Side-chain changes in a nanobody against an archaeal DUF424 family protein

The target is a DUF424 family protein from Archaea: MIYVKYHKDVIAMCDEDLIGKKFEDSDRQLEISERFYKGELVSEEEAVDILKKGENMNLVGEEVISLALKEKIINEQDVIKIGGVKHAQIYSVA

The starting nanobody, numbered sequentially along its chain: QVQLQESGGGLVQAGGSLRLSCAASERLSSLYVMGWFRQAPGREREFLAQIQWAVNLIYYAESVKDRTTISRDNAKNTVYLEMNNLNADDTGIYFCAAGRGPYLSASDRDKYWGQGTQVTVSS

Here is the predicted structure of the unmutated complex.
Amino acid sequence: MIYVKYHKDVIAMCDEDLIGKKFEDSDRQLEISERFYKGELVSEEEAVDILKKGENMNLVGEEVISLALKEKIINEQDVIKIGGVKHAQIYSVA
Amino acid sequence: QVQLQESGGGLVQAGGSLRLSCAASERLSSLYVMGWFRQAPGREREFLAQIQWAVNLIYYAESVKDRTTISRDNAKNTVYLEMNNLNADDTGIYFCAAGRGPYLSASDRDKYWGQGTQVTVSS
């Protein structure tokens, strides 16, 4: 399942099992903070609906990134890896 | 219009540390990244570190990662840079920047810059 949290200007989504964890490489760090990511738990079907409608999104984890790639919401070039965890951010231009 | 104000520069002893602050004039959206660059005399502006405002996604320049920490205080709309084991090569003007993510670039026109704060490392 996937956590979804709605912020004023972005939708944060992460795989359930990543919440609260910290990942790092030699020059990068990523914390999956509960404050930013821990919202409602949704199914994959619900997550796909949200991904299709969102404009600005912040996505973390293999599960949510795989869904976003499959639905062509993001491209492979939008995905980065930090400490083995996939992260992608989608910005719309105003 | 976001305005950025650096503070904390000045004269520091070699081997010492610096701690710079950059206050934003208003709360930045979750889409923004804040970070630090520096410019030594006769050189191009060099990226040091950045932090994404909402998500604690941090990047460091490879050359300084061992001795540099970037952090933030959301309540004060402020980002901090700490750097240890300073030497003469660290002398320069340190600039705060903010822009829409995911990365800051020295050449990016769609970002805000502070005025810069001078750091001078004495032997």
């Amino acid at each position: 399942m996937i956590y979804v949290k709605y912020h004023k200007d972005v939708i944060a989504m992460c795989d359930e099992d990543l919440i609260g964890k910290k990942f790092e490489d030699s020059d990068r760090q990523l914390e999956i903070s509960e404050r930013f990511y821990k919202g409602e738990l949704v199914s994959e079907e619900e997550a796909v609906d949200i991904l299709k409608k969102g404009e600005n999104m912040n996505l973390v984890g293999e599960e949510v990134i795989s869904l976003a790639l499959k639905e062509k919401i993001i491209n492979e070039q939008d995905v980065i890896k930090i400490g083995g965890v996939k992260h992608a951010q989608i910005y719309s231009v105003a | 219009q976001v305005q950025l104000q650096e503070s904390g520069g000045g004269l520091v002893q070699a081997g010492g540390s610096l701690r710079l602050s950059c206050a934003a004039s208003e709360r930045l959206s979750s889409l923004y990244v804040m970070g630090w660059f520096r410019q030594a005399p006769g050189r191009e502006r060099e990226f040091l570190a950045q932090i994404q405002w909402a998500v604690n996604l941090i990047y460091y320049a490879e050359s300084v990662k061992d001795r540099t920490t970037i952090s933030r205080d959301n309540a004060k709309n402020t980002v901090y840079l700490e750097m240890n084991n300073l030497n003469a090569d660290d002398t320069g003007i340190y600039f705060c920047a903010a822009g829409r993510g995911p990365y800051l670039s020295a050449s990016d026109r769609d970002k805000y810059w502070g005025q810069g704060t001078q750091v001078t490392v004495s032997s």

All structures and effects described here come from computation, and none was measured experimentally.

1. The first variant changes binder Ala54 to Ile in CDR2 and Arg100 to Phe in CDR3. Ala54 rests against target Phe36, while Arg100 only grazes target Tyr91 and Ser92. If these substitutions are applied, binding is predicted to stay about flat. Ile54 still meets Phe36, and Phe100 settles against Tyr91. Hydrophobic side chains are reasonable partners for aromatic rings, but together these bring no clear benefit, so the starting design remains the parent, the best design so far.

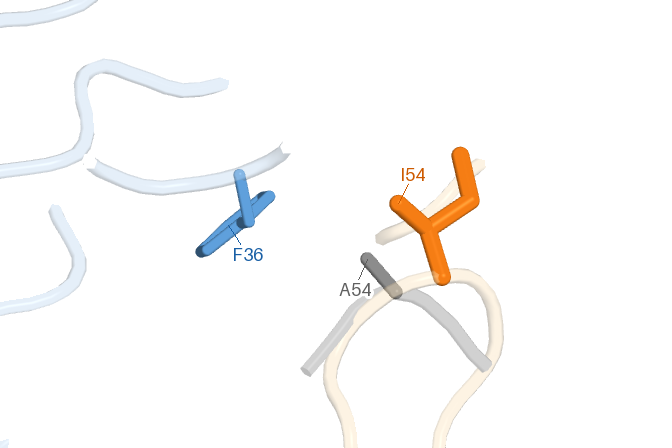
Ala54 to Ile beside target Phe36, with the old side chain in gray, the new one in orange and target residues in blue. Here and below, any dashes link polar atoms that lie close in one sampled model; the text counts only contacts that most of the models share.

2. Next come Asn56 to Asp and Tyr59 to Lys, both in CDR2. Asn56 hydrogen bonds to target Glu31, and Tyr59 lies against target Arg28. Once both are made, the modelled interaction is strengthened, and this variant becomes the parent. Asp56 forms a backbone-to-backbone hydrogen bond with Glu31, and Lys59 keeps the Arg28 contact. Binder Lys65 gains a bond to the backbone of target Ser26 while leaving Asp27. Better main-chain pairing may outweigh the like charges of Asp56 and Glu31, though neither substitution can be credited alone.

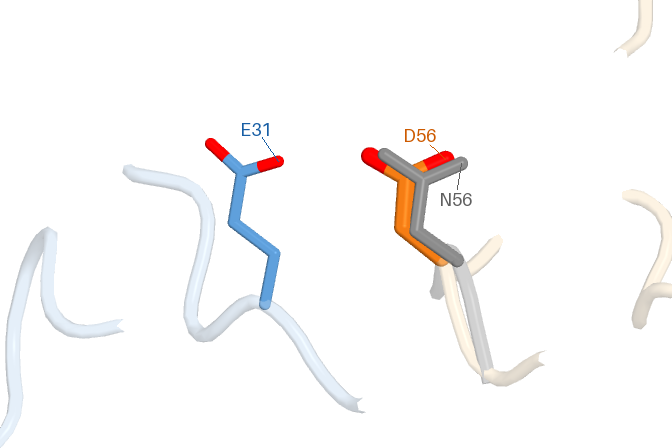
Asn56 to Asp, shown with target Glu31.

3. This variant combines Gln52 to Lys with Asp56 to Ser in CDR2. Gln52 hydrogen bonds to target Gln89 and Tyr91, and Asp56 pairs with the backbone of target Glu31. Carrying both, the binder is predicted to bind far worse than the parent, and the pair is dropped. The model cannot place it reliably, so there are no new contacts to read. Lysine cannot accept hydrogen bonds as glutamine can, and its charge may be costly in an enclosed spot, but Ser56 could also be responsible.

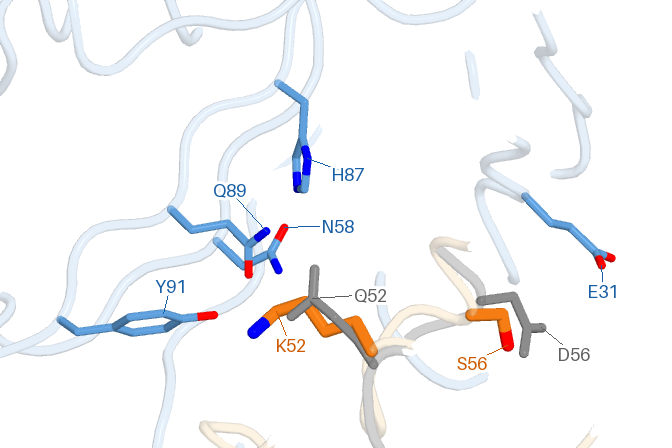
Asp56 to Ser and Gln52 to Lys, laid onto the parent's pose, with target Glu31, Asn58, His87, Gln89 and Tyr91.

4. Here the only substitution is Ala54 to Tyr, at the position resting against target Phe36. With it applied, computed binding stays about level, and Ala54 is retained. Tyr54 no longer leans on Phe36, but its backbone hydrogen bonds to target Arg35, and binder Asp56 gains a salt bridge to that arginine. The gains and the loss may cancel. Offering a ring to Phe36 evidently does not guarantee stacking.

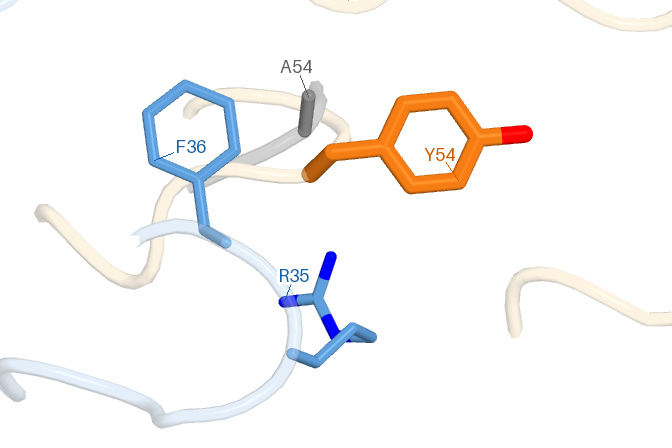
Ala54 to Tyr, with target Arg35 and Phe36.

5. Ile58 to Glu alters a CDR2 residue whose backbone hydrogen bonds to the backbone of target Gln29. Once it is made, the predicted interaction is undermined, and the parent stays. No dependable binding geometry emerges. Glutamate has the same main-chain groups, so the cause is probably indirect: beta-branched isoleucine favors the extended shape needed for pairing with a target strand, and glutamate favors it less.

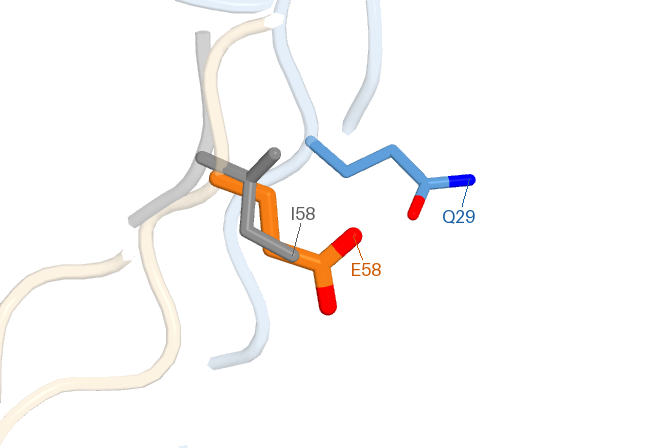
Ile58 to Glu, next to target Gln29.

6. Ser30 to Lys in CDR1 is paired with Pro102 to His in CDR3. Ser30 hydrogen bonds to target Asp9 through both backbone and side chain, while Pro102 only brushes target Gln89 and Tyr91. Carrying these, the binder is expected to bind worse than the parent, so neither is kept.

Rather than forming a salt bridge with Asp9, Lys30 hydrogen bonds to target His7 and lies along His7, Val10 and Phe36. His102 reaches target Ile80 and His87, and its CDR3 neighbors pick up contacts with Tyr91 and Arg28. Meanwhile binder Gln52 loses its bond to Gln89, and Lys65 loses its packing with Ser26. The new contacts apparently fail to repay what is lost, but the blame cannot be divided.

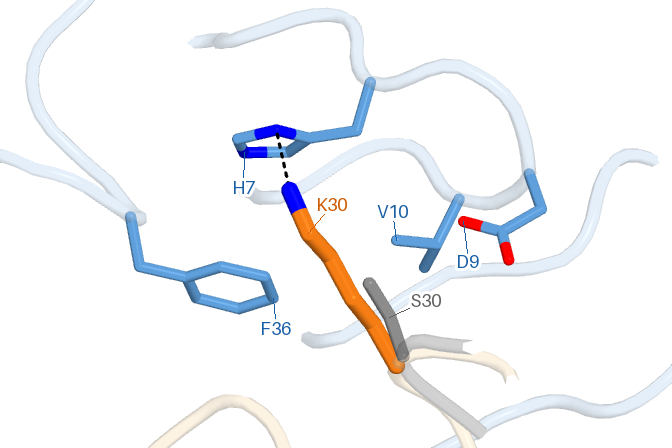
Ser30 to Lys, with target His7, Asp9, Val10 and Phe36.

7. Lys59 to Gln removes a positive charge from the CDR2 position lying against target Arg28. If it is applied, predicted binding hardly moves, and Lys59 stays. Gln59 keeps the Arg28 contact, although binder Lys65 again loses its packing with target Ser26. Tyrosine, lysine and glutamine all make this contact, which suggests that reach matters more here than charge.

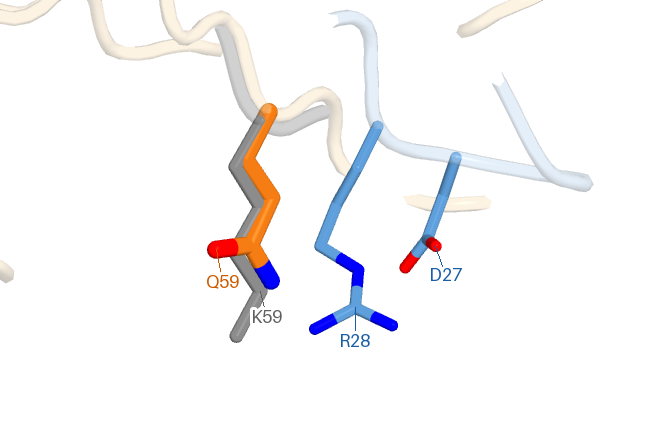
Lys59 to Gln, with target Asp27 and Arg28.

8. Leu31 to Ile moves the branch point of a CDR1 side chain that sits against target Asn56 and Tyr91. Once it is made, the modelled interaction is essentially preserved, and the parent is unchanged. Ile31 keeps Tyr91 but gives up Asn56, and binder Leu57 slips off target Ile82. A hydrophobic contact with the tyrosine may be the main job of this position.

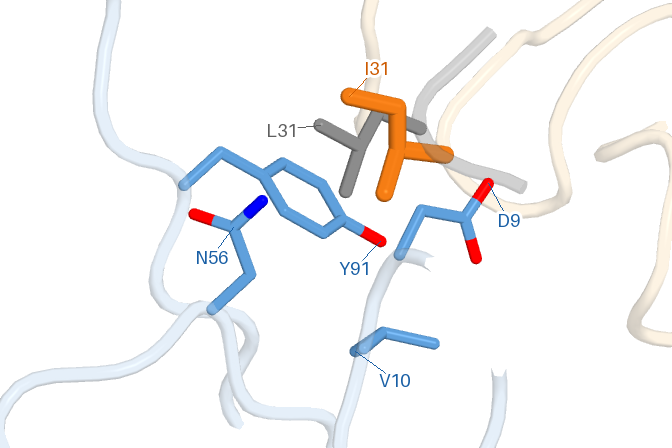
Leu31 to Ile, with target Asp9, Val10, Asn56 and Tyr91.

9. Ile58 to Ala shortens the side chain of the residue paired with the backbone of target Gln29. Carrying it, the binder is predicted to bind worse than the parent, so Ile58 stays. The placement is again too uncertain to interpret. Because neutral alanine also loses ground, charge alone is unlikely to explain the glutamate result. Both replacements lack isoleucine's branching and hydrophobic bulk, which may hold this stretch in shape.

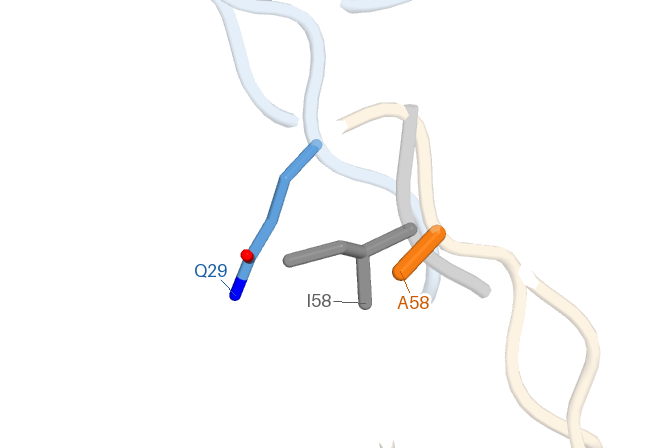
Ile58 to Ala, next to target Gln29.

10. Ser30 to Leu replaces the CDR1 serine that hydrogen bonds to target Asp9. If it is applied, computed binding stays about flat, and it is not carried forward. Leu30 gives up those bonds and nestles against target His7 and Val10. Nonpolar contact seems able to stand in for the polar one, so the serine hydroxyl looks dispensable.

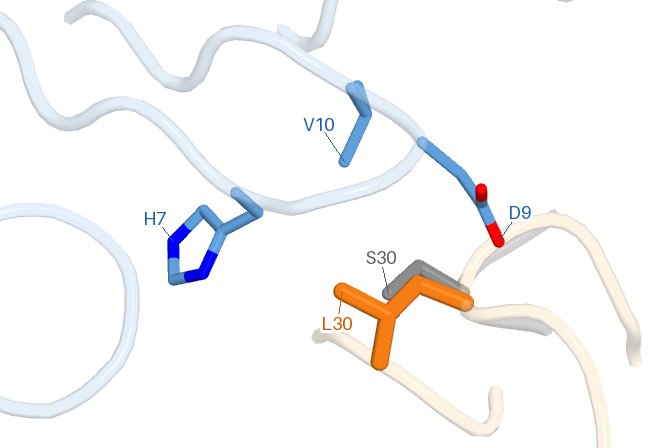
Ser30 to Leu, with target His7, Asp9 and Val10.

11. Leu57 to Pro changes the CDR2 residue that fits against target Leu30 and Ile82. Once it is made, the predicted interaction is severely undermined, and Leu57 is kept. The model finds no trustworthy arrangement for the complex. Proline shortens the hydrophobic reach and constrains the main chain between binder residues 56 and 58, both of which bond to the target's backbone. It probably disrupts packing and strand pairing together.

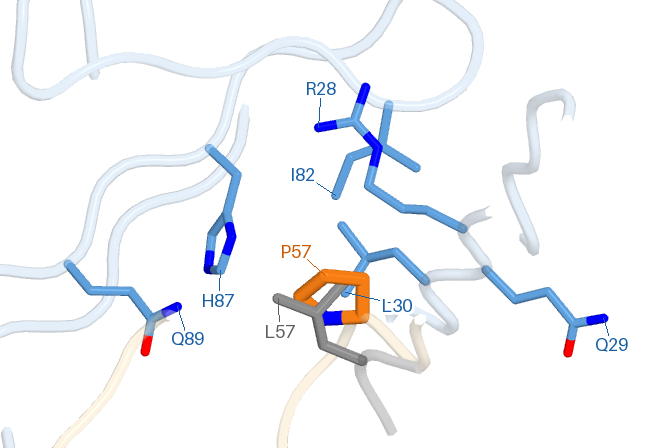
Leu57 to Pro, laid onto the parent's pose, with target Arg28, Gln29, Leu30, Ile82, His87 and Gln89.

12. Ser30 to Asp puts an acid where the serine hydrogen bonds to target Asp9. Carrying it, the binder is predicted to bind better than the parent and takes its place. Asp30 keeps the backbone bond to Asp9, loses the side-chain bond, and brings two negative charges close together. These contacts do not explain the gain. Aspartate might favor a useful CDR1 conformation, but that is conjecture.

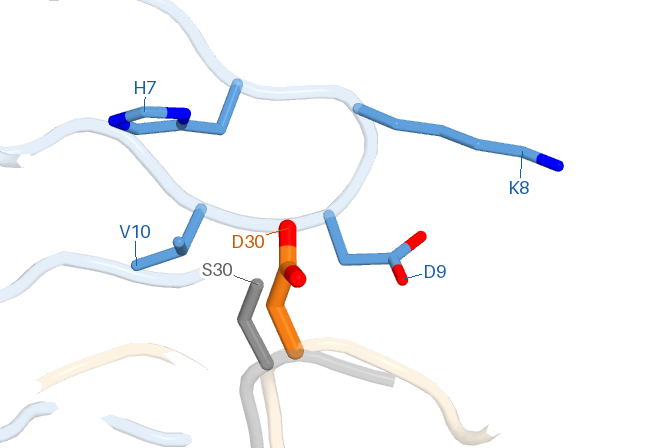
Ser30 to Asp, with target His7, Lys8, Asp9 and Val10.

13. Ala54 to Gly removes a methyl group from CDR2. In the current parent, Ala54 touches target Phe36 and hydrogen bonds through its backbone to target Arg35. If the substitution is applied, predicted binding goes up sharply, making this the new parent. Gly54 keeps the Arg35 bond, while binder Asp30 now lies against Phe36 and escapes the nearby charge of target Asp9. Glycine may make room for this rearrangement or allow a more comfortable turn. That fits the lack of benefit from Ile and Tyr, although both were tried before Asp30 was present.

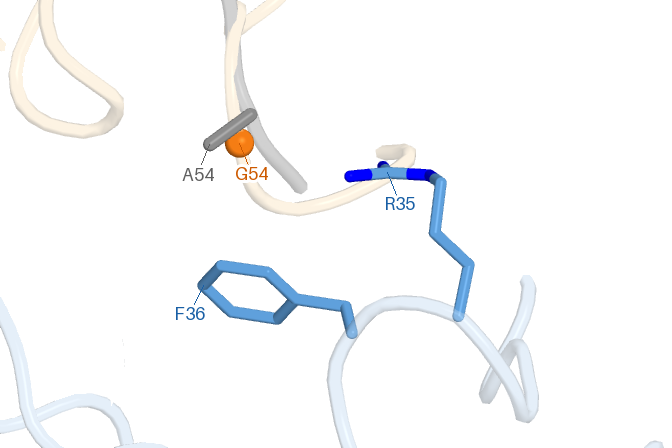
Ala54 to Gly, with target Arg35 and Phe36.

14. This variant makes Asp30 to Glu and Leu57 to Val. Asp30 sits against target Phe36, and Leu57 against target Leu30 and Ile82. Once both are made, the modelled interaction is weakened, and the parent stands. Glu30 touches target His7 and Phe36 but brings its charge near Asp9. The shorter Val57 only skims target Gln29, Leu30, Ile82 and His87. Renewed repulsion and looser hydrophobic packing are both plausible causes, and this pair cannot separate them.

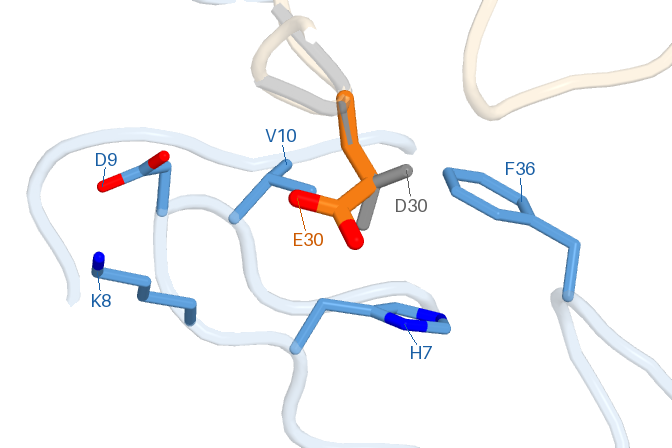
Asp30 to Glu, with target His7, Lys8, Asp9, Val10 and Phe36.

15. Pro102 to Leu and Tyr103 to Phe change neighbors in CDR3. Pro102 makes only glancing contact with target Gln89 and Tyr91, as does Tyr103 with target Ile80. Carrying both, the binder is expected to bind better than the parent, and both are kept.

Leu102 sits against target His87 and Gln89, and Phe103 against target Arg28 and Ile80. Elsewhere, binder Leu31 trades Asp9 for Gln89, Val55 trades Tyr37 for His87, and Lys59 reaches Asp27. Closer nonpolar packing is the likely benefit, though it cannot be assigned to either substitution alone. Binder Gln52 loses its bond to Gln89, so that bond appears expendable.

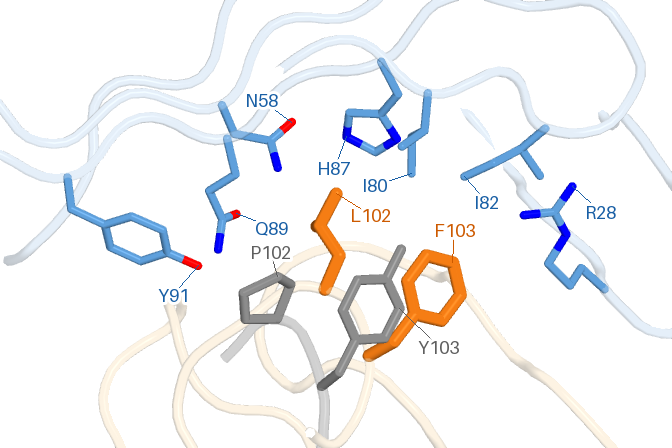
Pro102 to Leu and Tyr103 to Phe, with target Arg28, Asn58, Ile80, Ile82, His87, Gln89 and Tyr91.

16. Arg100 to Tyr changes a CDR3 residue that now lies against target Tyr91. If it is applied, predicted binding stays about the same, and Arg100 is retained. Tyr100 makes the same contact. Both side chains offer a flat surface to the ring, which may be why they are interchangeable.

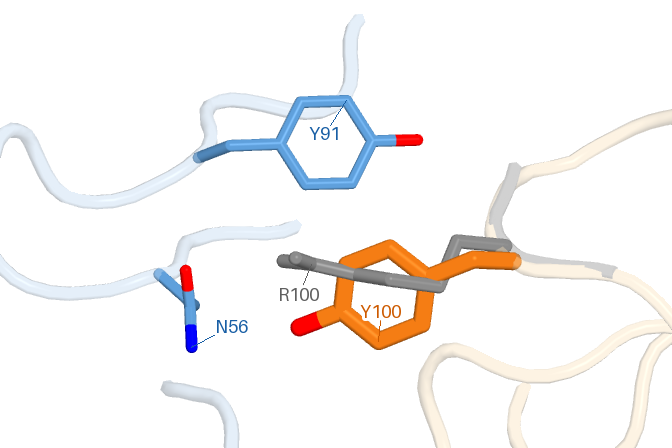
Arg100 to Tyr, with target Asn56 and Tyr91.

The best design overall is variant 15, which carries Ser30 to Asp, Ala54 to Gly, Asn56 to Asp, Tyr59 to Lys, Pro102 to Leu and Tyr103 to Phe. It is predicted to bind far better than the starting nanobody, and its interface is modelled with confidence.

Its sequence is: QVQLQESGGGLVQAGGSLRLSCAASERLSDLYVMGWFRQAPGREREFLAQIQWGVDLIKYAESVKDRTTISRDNAKNTVYLEMNNLNADDTGIYFCAAGRGLFLSASDRDKYWGQGTQVTVSS

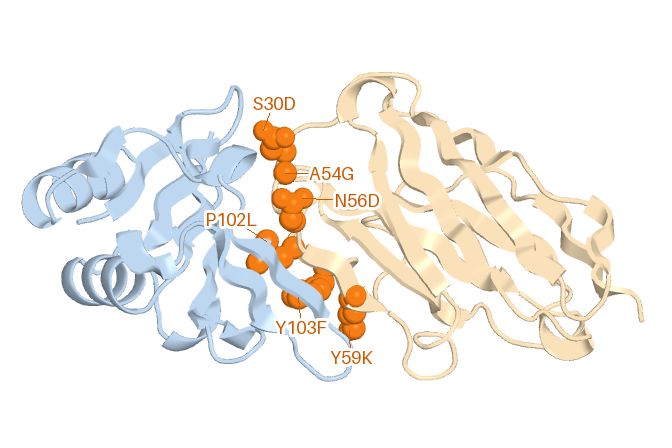
The whole final complex, with the target in pale blue, the binder in pale orange and the side chains that differ from the start as orange spheres.

Above all, the predictions favor a binder that pairs its main chain with the target's, with binder residues 56, 58 and 60 bonding to target Glu31, Gln29 and Asp27. Within that stretch they favor branched, hydrophobic Ile58 and a full-length Leu57 reaching target Leu30 and Ile82. Asp56 fits despite neighboring Glu31, and in the final model it also hydrogen bonds to target Ser33 and forms a salt bridge with Arg35.

Beside target Arg35 and Phe36, the predictions favor glycine at binder position 54 together with a short aspartate at 30. In CDR3 they favor nonpolar Leu102 and Phe103, covering target His87, Gln89, Ile80 and Arg28. There is more latitude at binder position 31 (Leu or Ile), 59 (Lys or Gln) and 100 (Arg or Tyr).

The predictions argue against proline at binder position 57 and against glutamate or alanine at 58, and extra bulk at 54 offers no clear gain. They also disfavor Lys52 with Ser56, Lys30 with His102, and Glu30 with Val57, each tested only as a pair.